The target was the polymerase beta nucleotidyltransferase domain-containing protein from Pseudomonas.

Target sequence, possibly a single domain: MKKLDITIIKNAQRETAKLEFDRATSTLSIAFADGTQKTYSDIDIYVCFGLLRRDFNEVTFLCKGSKVNVYPSAMASQMSSGLVAYEVTMGEPDAKLVRIFDYEENNLTNDINEQIVYRNKWAESLQSH

Starting minibinder sequence: MTIEELIKQAELMAKGGDGYLLPFTADEIEEQIERLKKAGAIKAYEIKKKVYEKLKKRIEELI

All structures, gains, losses and ties described here were computed rather than measured.

## Step 1: positions 16 and 55

Gly16→Leu/Leu55→Met had essentially no predicted effect, so the starting design remained the template, the best design so far. In a binder loop, Leu16 rested on target Pro93, which glycine had only grazed. In helix 3, Met55 gave up most of leucine's packing against target Met75, Tyr86 and Leu97. The mutations may have cancelled, or neither mattered much.

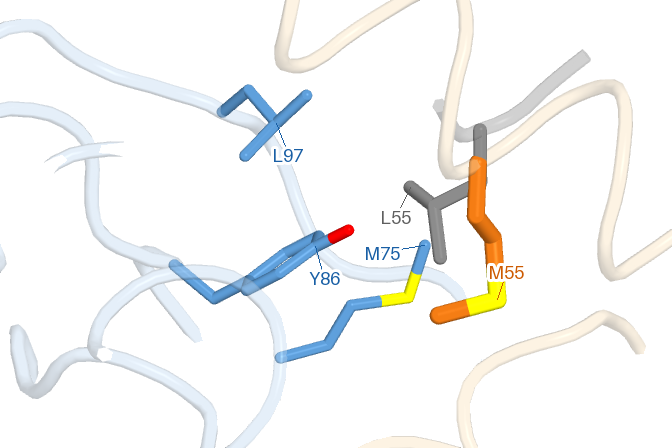
Leu55→Met is shown with target Met75, Tyr86 and Leu97, the old side chain in gray, the new in orange and the target in blue. In every panel, a dashed line is a polar contact in that particular model; the discussion ignores those that don't recur across predictions.

## Step 2: position 55

The binder with Leu55→Ala was expected to bind more avidly than the template, and replaced it. Alanine hardly reached target Met75, Tyr86 and Leu97, and Met75 now lay against binder Ala26 instead of Lys56. A small residue here may have let the surfaces settle together in a way that leucine and methionine did not.

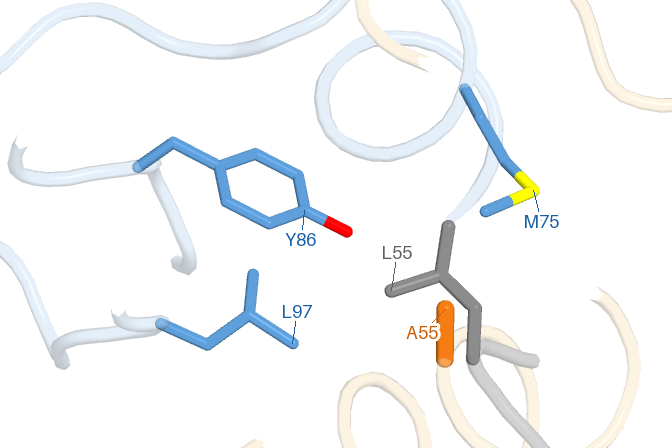
Leu55→Ala is shown with target Met75, Tyr86 and Leu97.

## Step 3: position 22

Carrying Leu22→Met, the binder matched the template in modelled binding, and leucine stayed. This loop position kept its backbone hydrogen bond to target Ala74 and its packing against Ser73, Tyr86 and Trp122, losing only Arg119. A similarly sized hydrophobic side chain apparently served equally well.

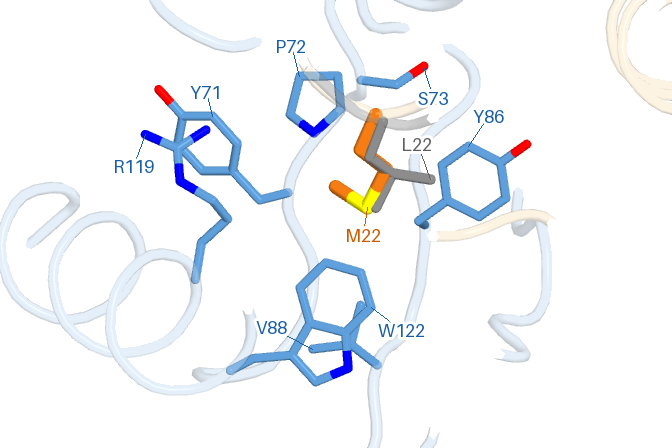
Leu22→Met is shown among target residues including Ser73, Tyr86, Arg119 and Trp122.

## Step 4: positions 24 and 63

After Phe24→Val/Ile63→Glu, predicted affinity fell far below the template's. Val24 preserved the loop's backbone bond to target Met75. At the binder's C terminus, Glu63 traded packing against target Arg23 for a salt bridge, while binder Ile59 lost target Val84. The charge pair may have been a poor substitute for hydrophobic contact, though losing the Phe24 ring could also explain the drop.

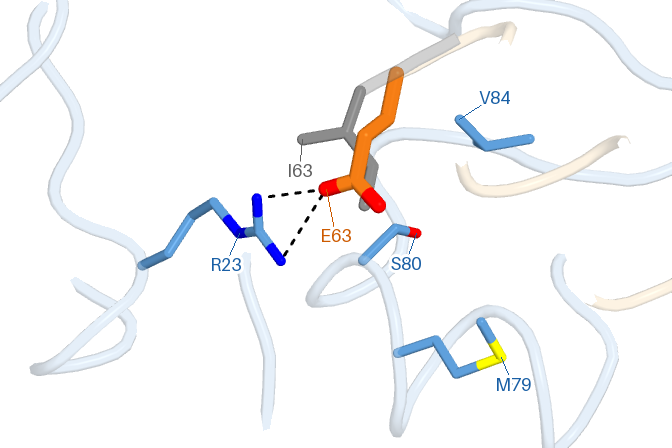
Ile63→Glu is shown with target Arg23, Met79, Ser80 and Val84.

## Step 5: position 58

With Arg58→Lys, computed target engagement was comparable to the template's, and arginine was retained. Both side chains reached from helix 3 to target Leu97, a contact that probably needed only the aliphatic stem they share.

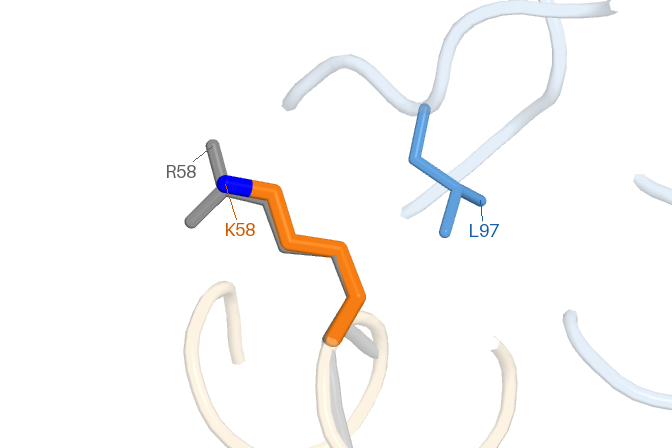
Arg58→Lys is shown beside target Leu97.

## Step 6: positions 24 and 26

Phe24→Met/Ala26→Trp left the modelled hold on the target far looser than the template's. The backbone bonds to target Met75 and Gln78 survived, and Trp26, in helix 2, even added packing against Gln78. The contacts did not explain the loss; the indole may have been too bulky, or Phe24 may have supported the loop.

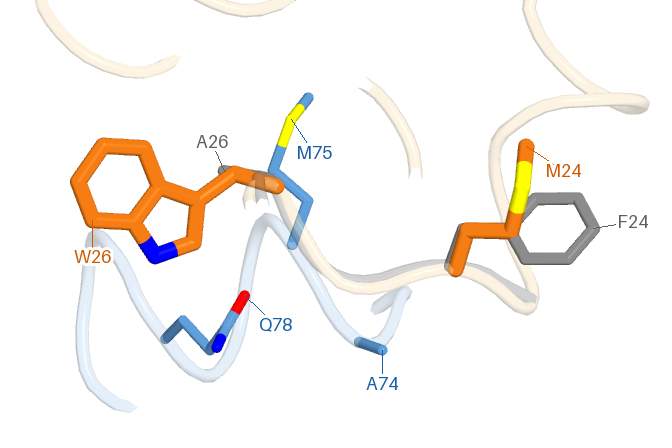
Phe24→Met/Ala26→Trp is shown with target Ala74, Met75 and Gln78.

## Step 7: positions 22 and 26

Leu22→His/Ala26→Leu was predicted to be favorable, and both mutations joined Ala55 in the template. Leu26 extended alanine's packing from target Met75 to Gln78 and Met79, plausibly a good match of aliphatic side chain to methionine-rich surface. His22 kept leucine's contacts except target Tyr86, and binder Phe24 lost its backbone bond to target Met75. Neither mutation could be credited separately.

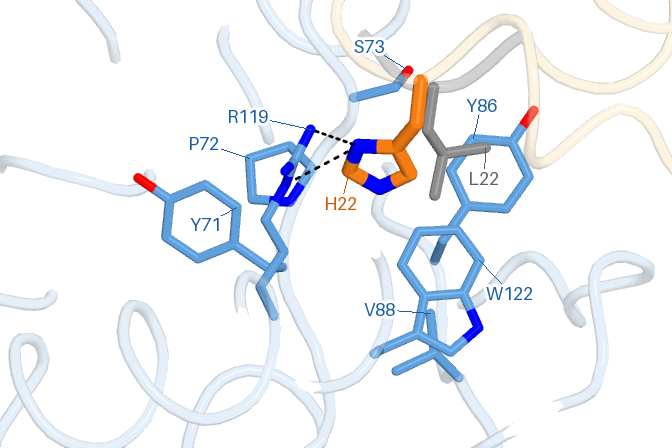
Leu22→His is shown among target residues including Ser73, Tyr86, Arg119 and Trp122.

## Step 8: positions 2 and 39

The binder with Thr2→Ser/Ala39→Glu was expected to bind more avidly, and became the template. Neither site, one near the N terminus and one in helix 2, touched the target consistently before or after. Elsewhere, binder Tyr20 gained a hydrogen bond to the backbone of target Leu126, and binder His22 left target Arg119. The benefit was presumably indirect.

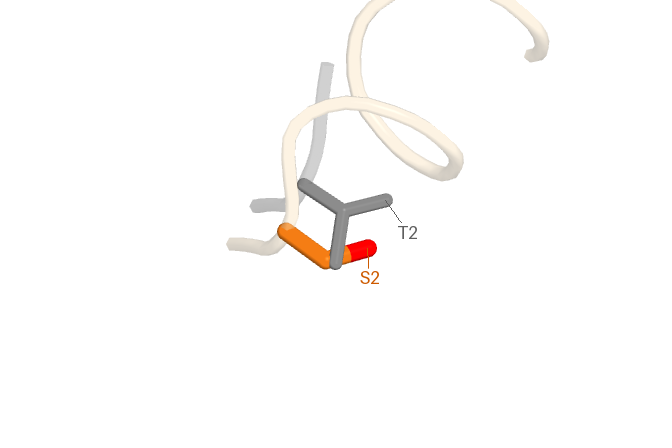
Thr2→Ser is shown with no target residue near enough to draw.

## Step 9: position 22

Carrying His22→Tyr, the binder underperformed the template in predicted binding. Histidine by now lay against target Ser73, Tyr86 and Trp122. Tyrosine exchanged Tyr86 for Arg119, and binder Tyr20 lost its bond to target Leu126, suggesting that the larger ring displaced the loop.

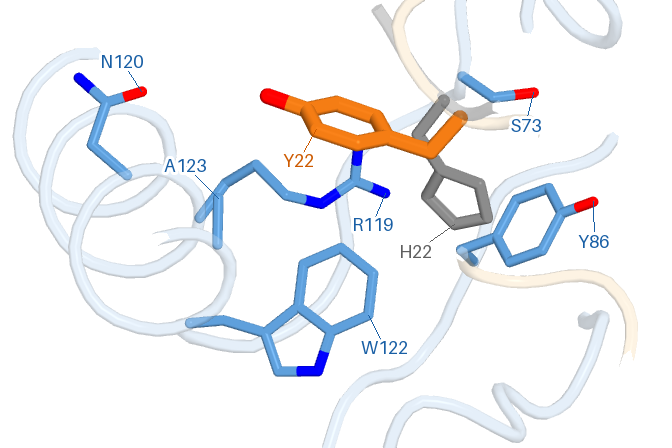
His22→Tyr is shown among target residues including Ser73, Tyr86, Arg119 and Trp122.

## Step 10: positions 16 and 63

After Gly16→Met/Ile63→Thr, the binder showed a large loss in computed affinity. Met16 reached target Ala123 and Leu126, but binder Gly19 lost its backbone bond to target Pro93, and binder Tyr20 its packing against Pro93 and Leu126. The smaller, polar Thr63 kept target Ser80 but released Arg23 and Met79. Either disruption could have been responsible.

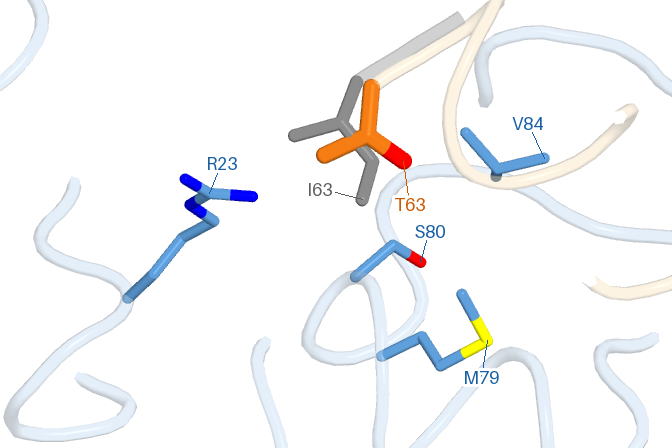
Ile63→Thr is shown with target Arg23, Met79, Ser80 and Val84.

## Step 11: positions 60 and 62

With Glu60→Lys/Leu62→Pro, predicted engagement was sharply reduced relative to the template. Lys60 still met target Met79, but Pro62 lost leucine's contact with target Leu97 and its backbone bond to Arg99. Binder Ile59 also lost Leu97, and the loop's contacts rearranged. Proline probably distorted the end of helix 3, although the charge reversal may have contributed.

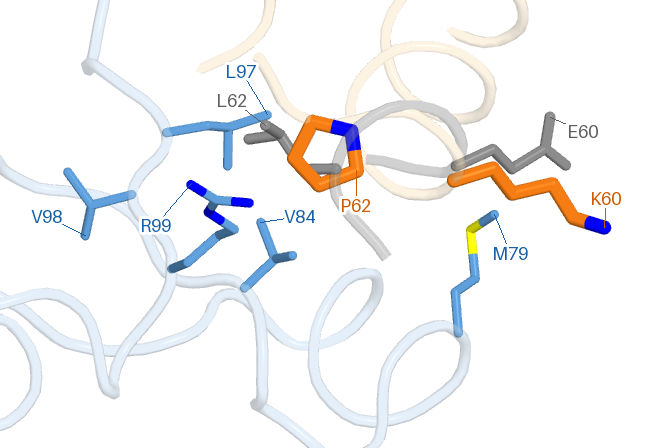
Glu60→Lys/Leu62→Pro is shown with target Met79, Val84, Leu97, Val98 and Arg99.

## Step 12: position 25

Thr25→Leu left the modelled hold much looser than the template's. Threonine had rested against target Gln78, whereas leucine found no lasting partner. The preceding loop also lost its hydrogen bonds to target Pro93 and Leu126, and binder His22 lost target Tyr86. Threonine often caps a helix, and here it may have anchored the loop at the start of helix 2.

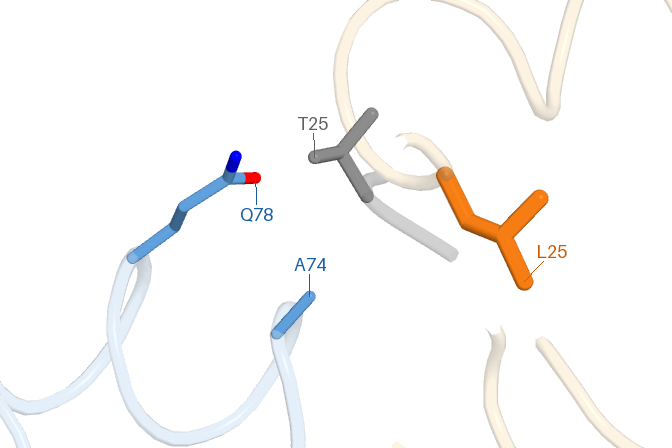
Thr25→Leu is shown with target Ala74 and Gln78.

## Step 13: positions 19 and 62

Gly19→Tyr/Leu62→Trp was computed to be unfavorable. Both rings added contacts, Tyr19 with target Trp122, Ala123 and Leu126, and Trp62 with target Val98 and Arg99. However, glycine's backbone bond to target Pro93 disappeared, and binder Tyr20 came away from Pro93 and Leu126. The new packing apparently did not repay that disturbance.

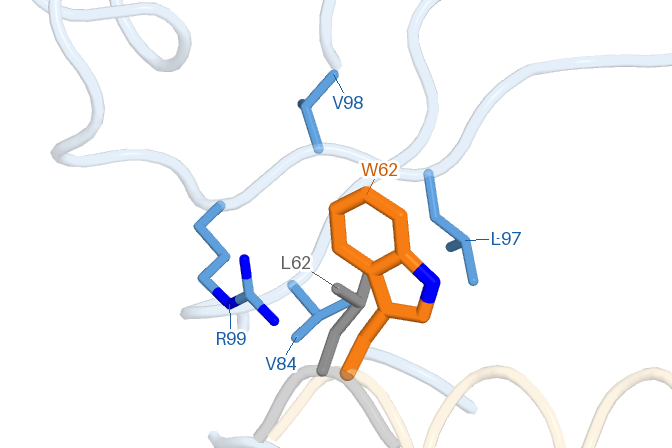
Leu62→Trp is shown with target Val84, Leu97, Val98 and Arg99.

## Step 14: position 29

The binder with Ile29→Leu was expected to bind less avidly than the template. Either residue in helix 2 only brushed target Met75, yet binder Tyr20 lost its bond to target Leu126. The altered branching may have acted through the binder's own packing.

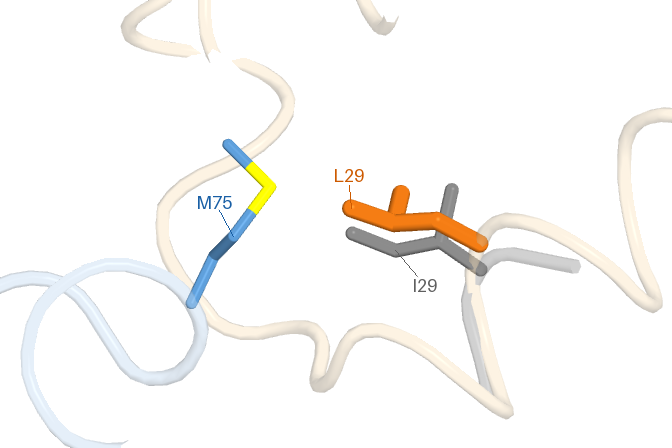
Ile29→Leu is shown beside target Met75.

## Step 15: position 22

Carrying His22→Glu, the binder fell far short of the template in predicted binding. Glutamate kept histidine's contacts and added a salt bridge to target Arg119. However, binder Asp18 now held target Tyr86 only through a backbone bond, and binder Tyr20 lost its bond to target Leu126. A carboxylate among aromatic rings, in a loop already bearing Asp18, was perhaps too costly to accommodate.

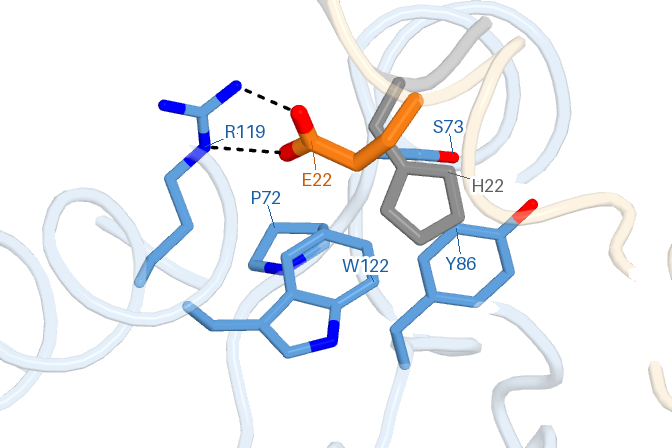
His22→Glu is shown with target Pro72, Ser73, Tyr86, Arg119 and Trp122.

## Step 16: positions 6 and 26

After Leu6→Ile/Leu26→Ala, computed affinity dropped below the template's. Position 6, in helix 1, had no stable target contact with either residue. Ala26 kept target Met75 but gave up packing against Gln78 and Met79, and binder Thr25 also lost Gln78. This agreed with step 7 in suggesting a role for Leu26, though neither step isolated it.

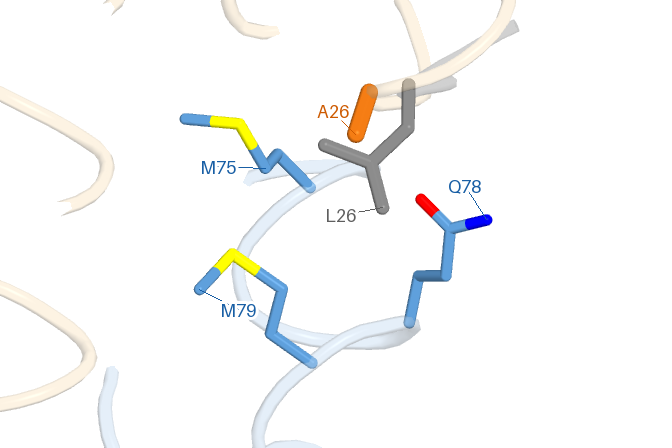
Leu26→Ala is shown with target Met75, Gln78 and Met79.

## Step 17: positions 24 and 61

With Phe24→Lys/Glu61→Gln, modelled engagement was reduced relative to the template. Before and after, position 24 merely skimmed target Ala74 and Met75, as did position 61 with target Arg99, so the contacts offered no explanation. Every replacement of Phe24 accompanied a loss, hinting at a structural role, but each came with a second mutation.

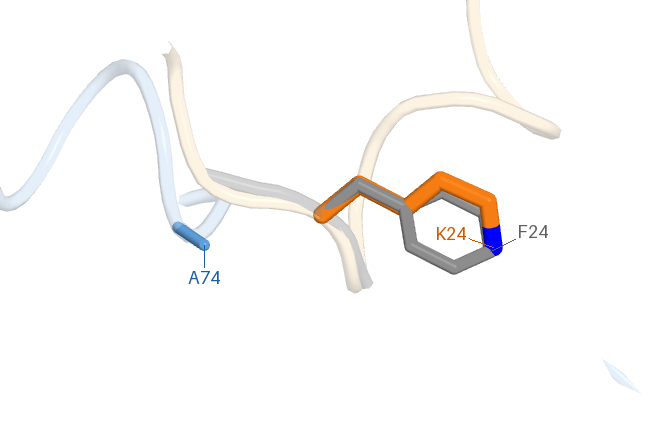
Phe24→Lys is shown beside target Ala74.

## The final design

The best design was the template from step 8, carrying Thr2→Ser/Leu22→His/Ala26→Leu/Ala39→Glu/Leu55→Ala. It was predicted to bind far better than the start, and its interface was modelled with confidence.

Final sequence: MSIEELIKQAELMAKGGDGYLHPFTLDEIEEQIERLKKEGAIKAYEIKKKVYEKAKKRIEELI

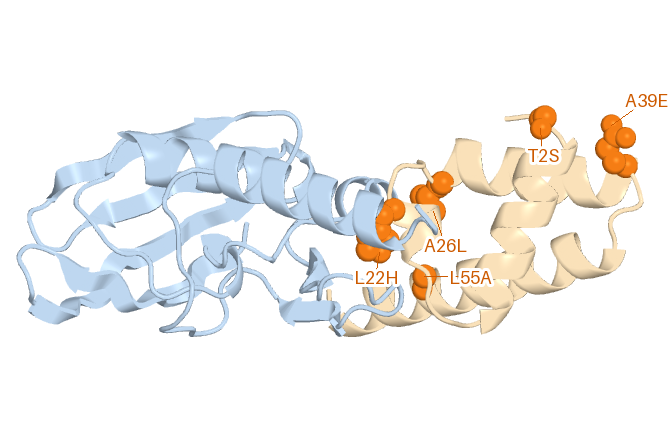
The final complex is shown with the target in pale blue, the binder in pale orange and the side chains that differ from the start as orange spheres.

## What the target wanted

The predictions favored medium-sized aliphatic side chains over the target's hydrophobic surface of Met75, Met79, Val84 and Leu97. Binder Leu26, Ile59, Leu62 and Ile63 supplied them, flanked by Tyr52, Lys56 and Glu60. Position 55 did best with a small alanine, while 58 accepted arginine or lysine.

They also favored an undisturbed binder loop, with hydrogen bonds from Asp18, Gly19, Tyr20 and His22 to target Tyr86, Pro93, Leu126 and Ala74, respectively. Position 22 suited a moderately sized, largely uncharged residue such as histidine, leucine or methionine, rather than tyrosine or glutamate. Binder Thr25, Ile29 and probably Phe24 were worth preserving.

On the less certain evidence of paired mutations, the things to avoid were bulky aromatics at binder positions 19, 26 and 62, proline at 62 and polar residues at 63. New salt bridges and extra packing brought no predicted gain when they came with the loss of the loop's hold on target Pro93 or Leu126, or of helix 3's packing.